The antibody Fv covered a mixed surface on its target, a DUF6265 domain-containing protein: β-strands bearing aromatic, aliphatic and basic side chains, bordered by loops rich in acidic residues. All structures and outcomes reported here were computed from a model, and although plausible, they have not been confirmed by measurement.

Target sequence: MEKKRWFNSSLVLLLLSLSYSLPAYSQARAADAYMLNKLNGTWVMSTRRSTIIETWTQQNDSTWTGKTWRVVKNDSTLQQSVMLVKRGEELFFIPEYEGDPGHPARLKLRVLKPIGFVAEDLANDFPKKITYRFKDDRHLDARVEGARDGTIQEYIFNYQKQ

Starting Fv: VH: QVQLQQPGAELVKPGASVKLSCKASGYNFTFHNMHWVKQRPGRGLEWIGRIYPGYGYTAYNEKFKSKATLQVDKPSSTAYMQLSSLTSEDSAVYYCARFVPGFFPFYDYWGQGTTLTVSS VL: QAVVTQESALTTSPGETVTLTCRSSTGKVRLAHGPNWVQEKPDHLFTGLIGGTDIRNPGVPARFSGSLIGDKAALTITGGQTEDEAIYFCALRYGDDWVFGGGTKLTVL

The predicted pose of the binder on its target:
């Protein structure tokens, strides 16, 4: 009776150790990278002062490129370029901001599902977290979050597919 | 609170070199480009260059490529600008300024400037 | 090589609207130049106001606005106040480089 209890107590401690390891793993599998193909095409958001256009192209099985443009009348400027890449078992969202060159960022995907994805690098000030949510085949919400001096900063894009 | 601390003044002789410092505090030093700007009376502001402290990437105004060298010391969160072969034309106030990343990047915090006097 | 040109001085009164301009020697100022506006108050006190043509920095009063007007970038102060007396610089991006204007001294009488 006592030996049986000791054995069970040892098994419980080992299982608890393994349980503490499980919450750290990612919900973004490289095998699910094909879900990113829903980005492909042109996404448009009109505002009072401008039009925001984001284009996505799959370059190969491991790479998608995005570009975000601001358009006012006949004038345009590139705001952001993104390389979204599969590297081994991991997926990375790698943005560059045209007005701030030489500021590399590399956000690891933490969630990848048919309804969207989340990428983070919590050590960054900006960007810290991005969220892309496919509301349906024609509507995409993108959210880019950062922190500056302890204050949350965010950019929200409510896109419609062209 | 974000601060960029610069020495108030430097006095140096022509032909020498000087290393101006800009100590950053209150934010993640490695994430923000640091710009350097020269001010002389009646001449406005001149952009010298920038450095990204995370990887040491630099860009320079062509006018200053042979004059200025930008560096950082990450452990001390300090940006440096070395000015070489000093002449009276280098007498000015020199600012460091933080450049904020984002879709619409901008200058926000500036040091109070170092007044460099090049005099025999 | 580009030169950025601003009015050397302007005068306004409290409550009035004033517009400062920023011209590029290369031609029309466009979104890609990323017009930035910076305020200098006495004792070398610099504050960034606007980036990306018309985006106010956090904490900047709503009376400051940026725009493109004709071939120039513009800073408009709507309902100016006595504390707005300062020197205002614009900066334009050319590739990876920035060029500052000579600054406009705004007097509020």
């Amino acid at each position: 009776m006592e030996k049986k209890r000791w054995f069970n107590s040892s098994l419980v401690l080992l299982l608890l150790s393994l349980s503490y390891s499980l919450p750290a793993y990612s919900q973004a599998r490289a095998a699910d990278a094909y879900m990113l193909n829903k980005l492909n095409g042109t996404w448009v958001m009109s505002t009072r002062r401008s039009t925001i256009i984001e284009t996505w192209t799959q370059q190969n099985d491991s790479t998608w490129t995005g570009k975000t443009w601001r358009v006012v009348k006949n004038d345009s400027t590139l705001q952001q370029s993104v390389m979204l890449v599969k590297r081994g078992e991991e997926l990375f969202f790698i943005p560059e901001y045209e007005g701030d060159p030489g500021h590399p960022a590399r956000l690891k995907l933490r969630v990848l599902k048919p309804i969207g994805f989340v990428a983070e690098d919590l050590a960054n000030d900006f960007p810290k977290k991005i969220t892309y949510r496919f509301k349906d085949d024609r509507h995409l919400d993108a959210r880019v979050e950062g922190a500056r001096d302890g204050t949350i900063q965010e950019y929200i894009f409510n896109y419609q597919k062209q | 609170q974000v601060q960029l601390q610069q020495p108030g003044a430097e006095l140096v002789k022509p032909g020498a070199s000087v290393k101006l410092s800009c100590k950053a505090s209150g934010y993640n030093f490695t994430f923000h480009n640091m710009h350097w700007v020269k001010q002389r009376p009646g001449r406005g502001l001149e952009w010298i260059g920038r450095i990204y402290p995370g990887y040491g990437y630099t860009a320079y105004n062509e006018k200053f490529k042979s004059k200025a060298t930008l560096q950082v010391d990450k452990p001390s969160s300090t940006a440096y600008m070395q000015l070489s072969s000093l002449t009276s034309e280098d007498s000015a106030v020199y600012y460091c300024a933080r450049f904020v990343p984002g879709f619409f990047p901008f200058y926000d915090y500036w040091g109070q400037g170092t007044t460099l006097t090049v005099s025999s | 090589q580009a030169v950025v040109t601003q009015e050397s001085a302007l005068t306004t009164s409290p409550g009035e609207t004033v517009t400062l301009t920023c011209r590029s020697s290369t031609g029309k100022v466009r979104l890609a130049h990323g017009p930035n506006w910076v305020q200098e108050k006495p004792d070398h006190l610099f504050t960034g106001l606007i980036g990306g043509t018309d985006i106010r920095n956090p904490g900047v009063p709503a009376r400051f606005s940026g725009s493109l007007i004709g071939d120039k970038a513009a800073l408009t102060i709507t309902g100016g106040q006595t504390e707005d007396e300062a020197i205002y610089f614009c900066a334009l991006r050319y590739g990876d480089d920035w060029v500052f204007g000579g600054g406009t001294k705004l007097t509020v009488l």

Binder residues are marked HC (heavy chain) or LC (light chain) and numbered sequentially along each chain; unmarked residues belong to the target. Each design was made from the best one so far, termed the template.

The first design combined HC F31N in CDR-H1 with HC Y55D in CDR-H2, and computed binding went up. The phenylalanine had lain against A123, N124 and D125; in a shifted pose, the asparagine met A105 and N124 and hydrogen-bonded to D121. The aspartate gave up the tyrosine's packing on P104, while HC R50 gained a salt bridge with D100. An amide may suit the polar loop, although neither substitution was tested alone. This design became the template.

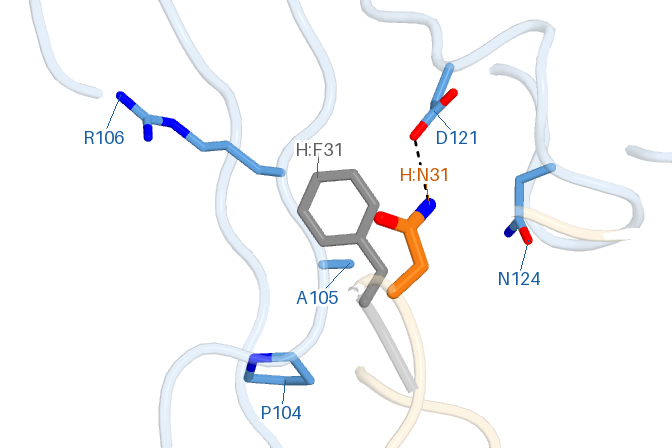
HC F31N near D121 and N124, with the old binder laid onto the new pose (old side chain gray, new one orange, target residues blue). In every panel, a dashed line is a polar contact in that particular model; a bond that most other predictions lack is treated as absent in the text.

Pairing HC N28D in CDR-H1 with HC F104W in CDR-H3 was predicted to be strongly deleterious. In the template, the asparagine hydrogen-bonded to D121, A123 and N124, and the phenylalanine rested on F126, V144 and Y155. The variant could not be placed reliably, so charge repulsion and crowding remained conjectures. The template was kept.

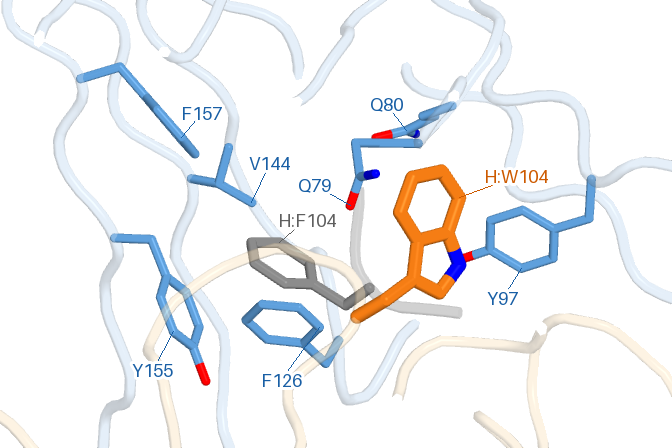
HC F104W with target residues including F126, V144 and Y155.

With HC Y27W in CDR-H1 and HC F104L, predicted affinity was lower, and both were discarded. Either ring at HC 27 only grazed A123 to D125. The leucine retained F126 and Y155 but no longer reached V144, and neighbouring HC F103 lost its backbone hydrogen bond to Q79. Poorer filling of this hydrophobic patch was a plausible cause.

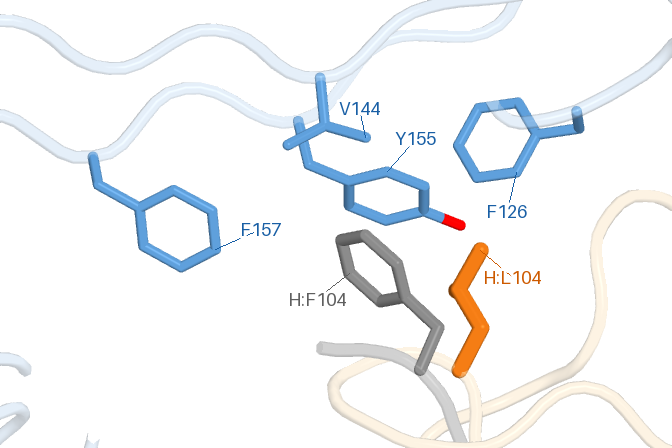
HC F104L beside F126, V144, Y155 and F157.

Computed binding went down sharply when HC R98G and HC D108Y in CDR-H3 were combined with LC D54N in CDR-L2. The original side chains had formed salt bridges with D125, R148 and R70, respectively. No dependable pose emerged, but removing these complementary charges probably contributed. The template was unchanged.

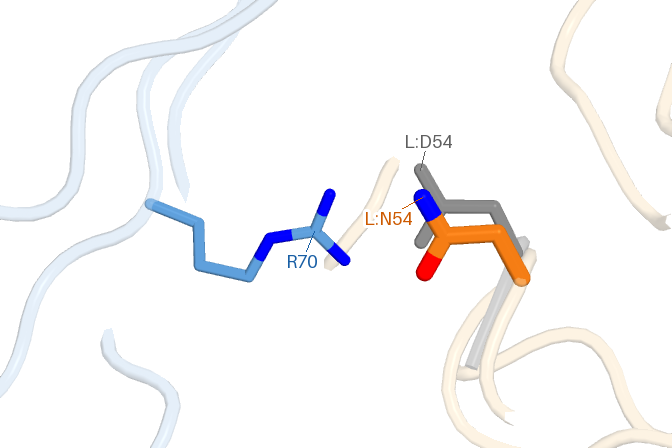
LC D54N near R70, with the variant laid onto the template's pose.

HC R50Y in CDR-H2 together with HC F103L in CDR-H3 was predicted to be very harmful. The tyrosine hydrogen-bonded to the P101 backbone but could not replace the arginine's salt bridge with D100. The leucine kept Q80 and F157 while losing T68 and V144, and the shifted pose lacked the bridge between HC D108 and R148. Both charge pairing and packing may have mattered, and neither substitution was retained.

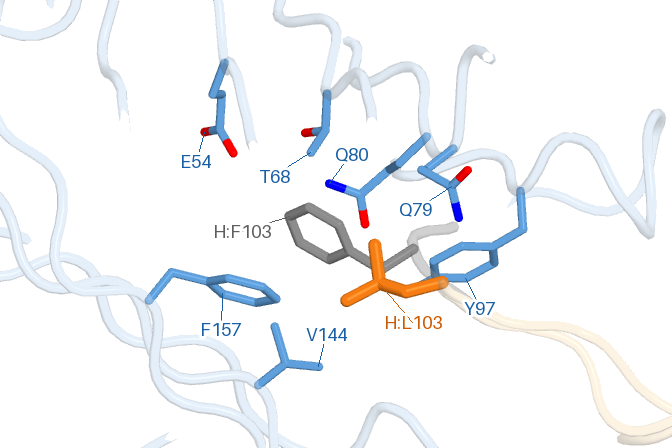
HC F103L among T68, Q80, V144 and F157.

A design carrying HC Y52V in CDR-H2, HC P105S in CDR-H3 and LC D54A had much lower predicted affinity and was set aside. The tyrosine had packed against H103 and P104 and bonded to their backbone, the proline had touched Y97, and the aspartate had paired with R70. The variant's placement was too uncertain to show which loss counted most.

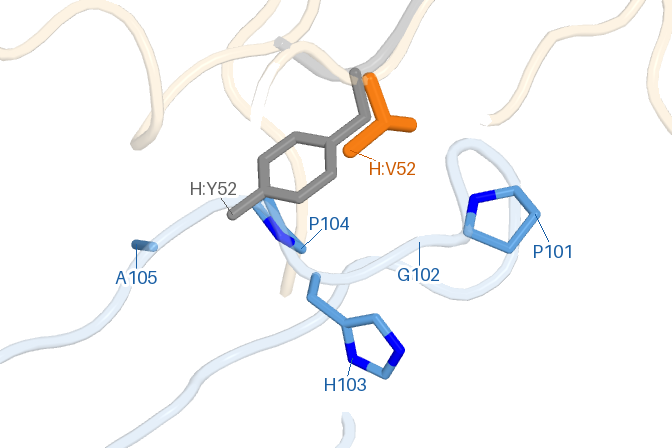
HC Y52V near H103 and P104, with the variant superimposed on the template's pose.

The CDR-H3 pair HC P101G and HC F103W was predicted to be roughly neutral. Glycine lost the proline's contacts with P104 and P127. Tryptophan kept F157, traded packing on T68, Q80 and V144 for I52, Q79 and Y155, and made a backbone hydrogen bond to Y155. The site appeared to accommodate a larger ring, though opposing effects could have cancelled. The template stayed in place.

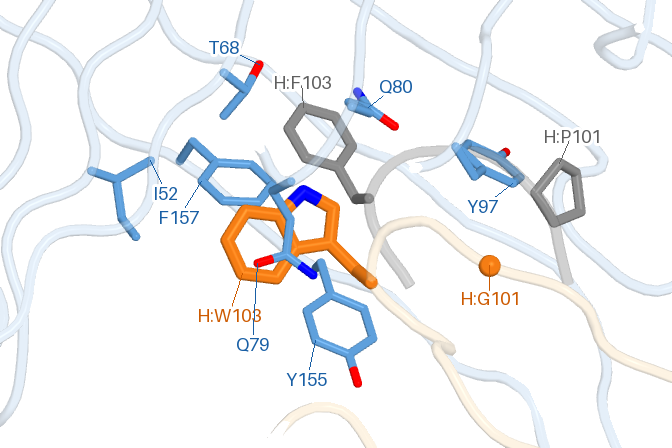
HC F103W and HC P101G with I52, Q79, Y97, Y155 and F157.

HC N28Q with LC R56V in CDR-L2 was predicted to be harmful. The longer glutamine lay against D125 without the asparagine's hydrogen bonds to D121, A123 and N124, suggesting that reach mattered here. The backbone bond from LC 56 to Y155 also disappeared, as did the salt bridge between HC D108 and R148. Neither substitution was carried forward.

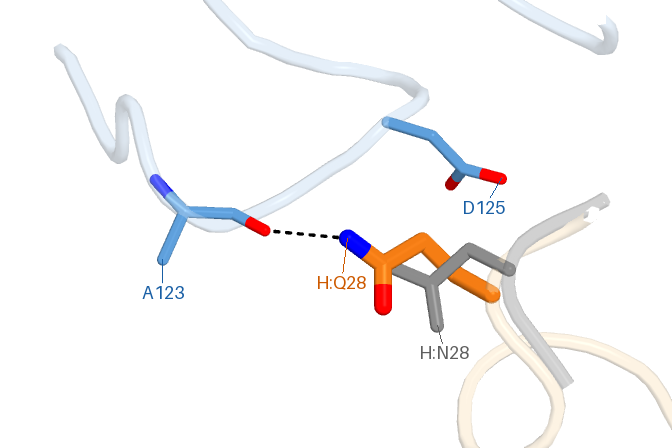
HC N28Q beside A123 and D125, with the old binder laid onto the new pose.

HC G102D, alone in CDR-H3, sent computed binding down. Where glycine had only brushed the target, aspartate formed a salt bridge with R148 and a hydrogen bond to Y155. However, the pose moved, and HC N33 and HC R50 lost contacts with D100, while HC Y52 lost its bond to H103. These losses apparently outweighed the local gain, and glycine was kept.

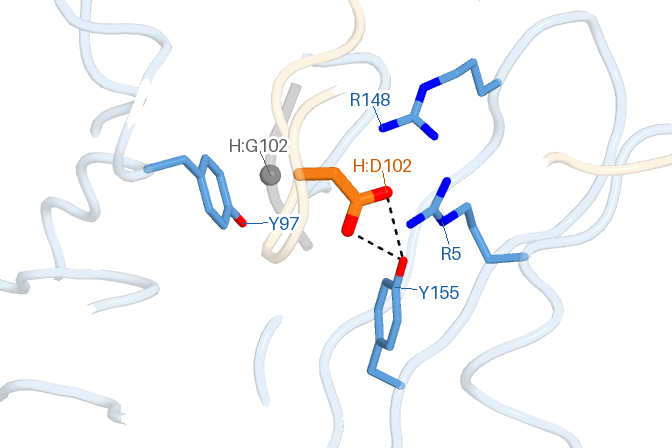
HC G102D with R148 and Y155, the old binder overlaid on the new pose.

On its own, HC N28D was predicted to be deleterious. The asparagine's hydrogen bonds gave way to a negative charge near D125, which probably repelled it, and the altered pose lacked the salt bridges to D100 and R148. The decline was smaller than when HC F104W accompanied it, implying that the tryptophan had added to that loss. The template was retained.

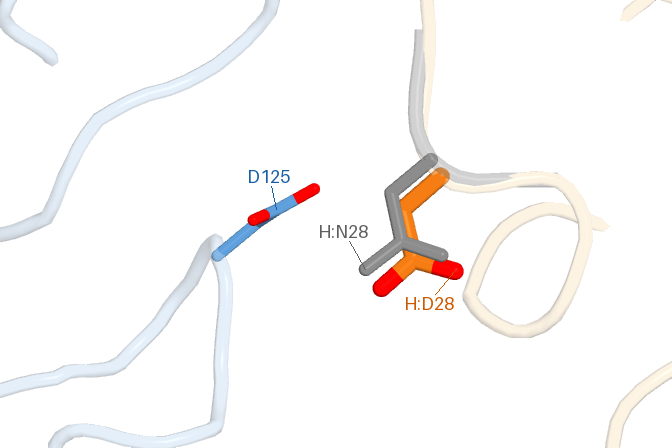
HC N28D next to D125, with the old binder placed on the new pose.

HC V100F in CDR-H3 was predicted to be beneficial. Valine had contacted F126, whereas phenylalanine lay against R148, possibly benefiting from the attraction between an aromatic ring and a cation. As the pose adjusted, HC N31 and HC H32 gained hydrogen bonds to D125, and HC R50 exchanged its D100 salt bridge for a bond to the P101 backbone. This design became the template.

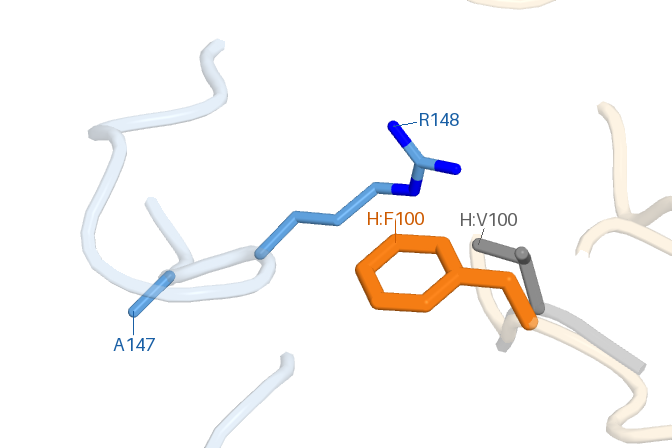
HC V100F near A147 and R148, with the old binder laid onto the new pose.

Predicted affinity was lower with HC G26R, HC D55G and HC F104K, spread across the heavy-chain CDRs. The first two positions made at most glancing contact before or after. The phenylalanine had packed against R70, Q79 and Y155, but lysine found no stable partner, consistent with a positive charge being a poor replacement for a ring beside R70. The design was dropped.

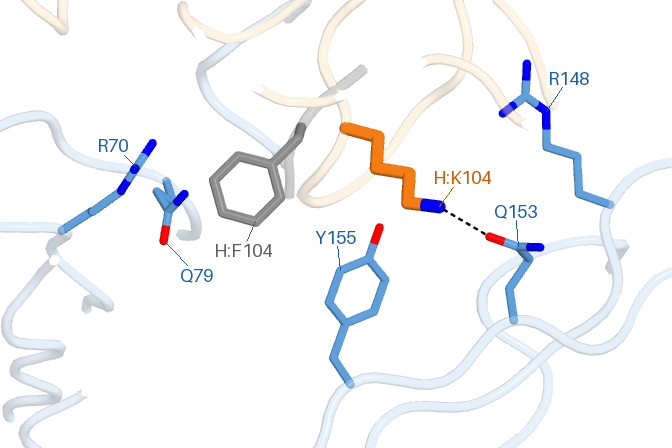
HC F104K with R70, Q79 and Y155.

Computed binding went up with LC G34Y, LC N57I and LC R93K, in CDR-L1, CDR-L2 and CDR-L3, respectively. Where glycine had made no lasting contact, tyrosine hydrogen-bonded to the L78 backbone and lay against E98 and G99. Lysine preserved the arginine's contacts with E98 and G99 and added P101, while isoleucine only skimmed R148. The tyrosine made the most conspicuous addition, but its effect was not isolated. All three entered the template.

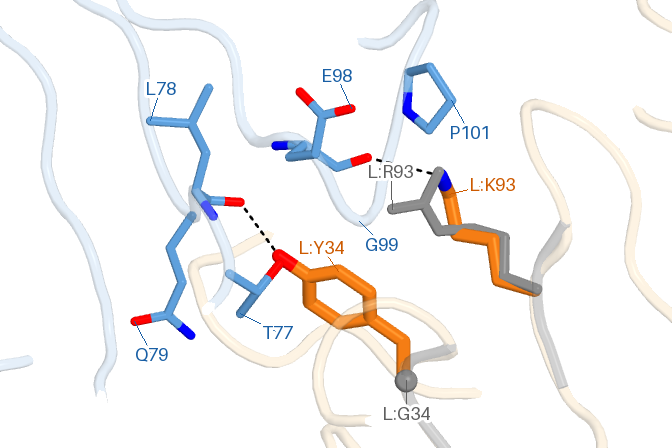
LC G34Y and LC R93K with L78, E98, G99 and P101.

HC N33D in CDR-H1 was predicted to be harmful. Asparagine had hydrogen-bonded to D100; aspartate, similar in shape but lacking the amide donor, put a like charge beside it. Nearby contacts with G102, H103 and P104 were also lost, as might follow from repulsion by this loop. Asparagine was kept.

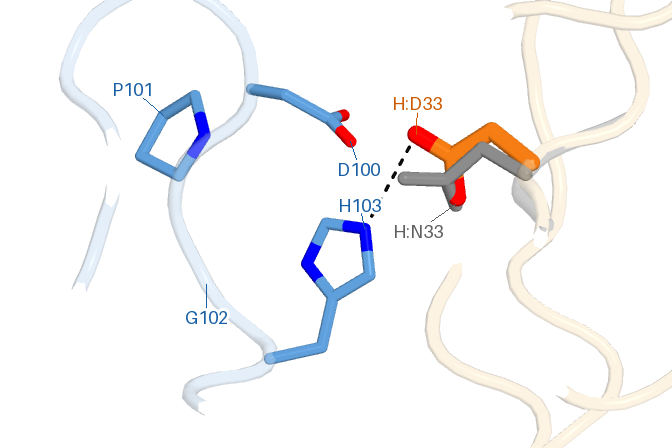
HC N33D beside the loop from D100 to H103.

Combining HC Y109M in CDR-H3 with LC G52R in CDR-L2 lowered predicted affinity. Methionine lost the tyrosine's hydrogen bond and packing with D149. Arginine gained a hydrogen bond to Q79, but forfeited the glycine's backbone bond to R70 and brought a positive charge close to that residue. Either change could have been responsible, and the template stood.

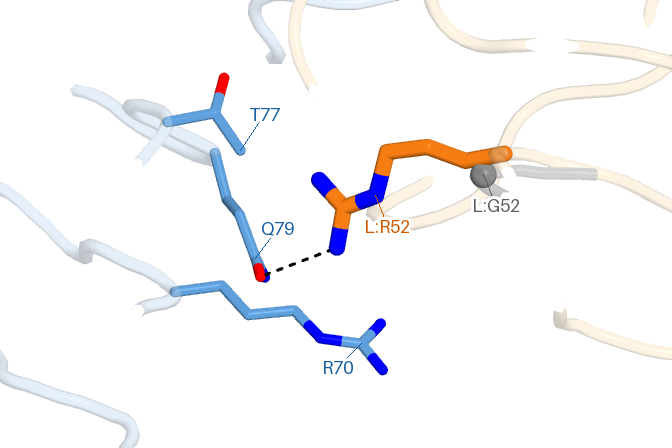
LC G52R with R70, T77 and Q79.

HC Y27D, HC N33S and HC F103Y together were predicted to be harmless but offered no clear advantage, so they were not adopted. HC 27 went from marginal contact to none that persisted, and serine maintained the hydrogen bond to D100. Tyrosine occupied much the same pocket as phenylalanine, losing T68 but adding packing on Q79 and F126. The essential chemistry thus seemed to be conserved.

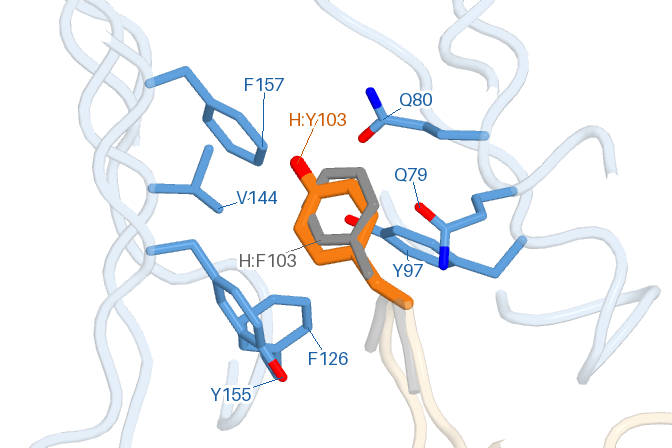
HC F103Y among Q80, Y97, F126, V144, Y155 and F157.

With HC N31E, HC F103V and the CDR-L2 substitution LC P58L, computed binding went down. Glutamate lost the asparagine's hydrogen bond to the D125 backbone. Valine touched Q79, Q80 and Y97 but fell short of T68, V144, Y155 and F157, probably leaving the pocket underfilled. A new backbone bond from the leucine to R148 did not appear to compensate, and the template was kept.

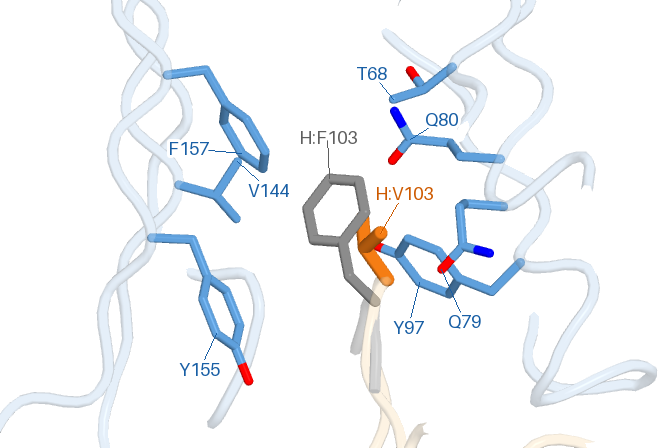
HC F103V with T68, Y97, V144, Y155 and F157.

The best design overall carried HC F31N, HC Y55D, HC V100F, LC G34Y, LC N57I and LC R93K. Its predicted affinity was far higher than that of the starting Fv, and its interface was modelled with confidence.

Best Fv: VH: QVQLQQPGAELVKPGASVKLSCKASGYNFTNHNMHWVKQRPGRGLEWIGRIYPGDGYTAYNEKFKSKATLQVDKPSSTAYMQLSSLTSEDSAVYYCARFFPGFFPFYDYWGQGTTLTVSS VL: QAVVTQESALTTSPGETVTLTCRSSTGKVRLAHYPNWVQEKPDHLFTGLIGGTDIRIPGVPARFSGSLIGDKAALTITGGQTEDEAIYFCALKYGDDWVFGGGTKLTVL

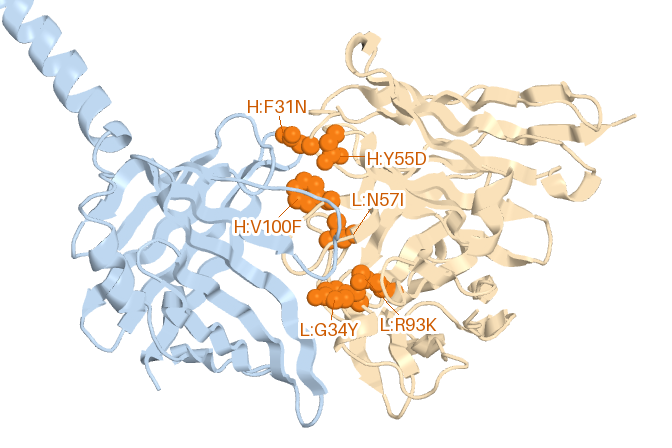
The whole final complex, with the target pale blue, the binder pale orange and side chains that differ from the start shown as orange spheres.

Overall, the predictions favored an aromatic CDR-H3. At HC 103, phenylalanine filled the pocket lined by Y97, V144, Y155 and F157, and designs with tyrosine or tryptophan fared similarly. Phenylalanine was also favored at HC 104, against R70 and Y155, and at HC 100, against R148, the only gain traced to a single substitution. Along the acidic loops, the model preferred short, neutral hydrogen-bonding side chains: asparagine at HC 28, HC 31 and HC 33, with serine apparently tolerated at the last. The best design also paired HC R98 with D149, HC D108 with R148 and LC D54 with R49 and R70, and used tyrosines at HC 52, HC 109 and LC 34 for further packing and hydrogen bonds.

The predictions argued most directly against aspartate at HC 28 or HC 33, beside the target's own acids, and at HC 102, where a new salt bridge came with a displaced pose. Less directly, since these substitutions came in groups, they disfavored smaller aliphatic residues at HC 103 and HC 104, tryptophan at HC 104, positive charges beside R70, and removal of the charged side chains that formed salt bridges.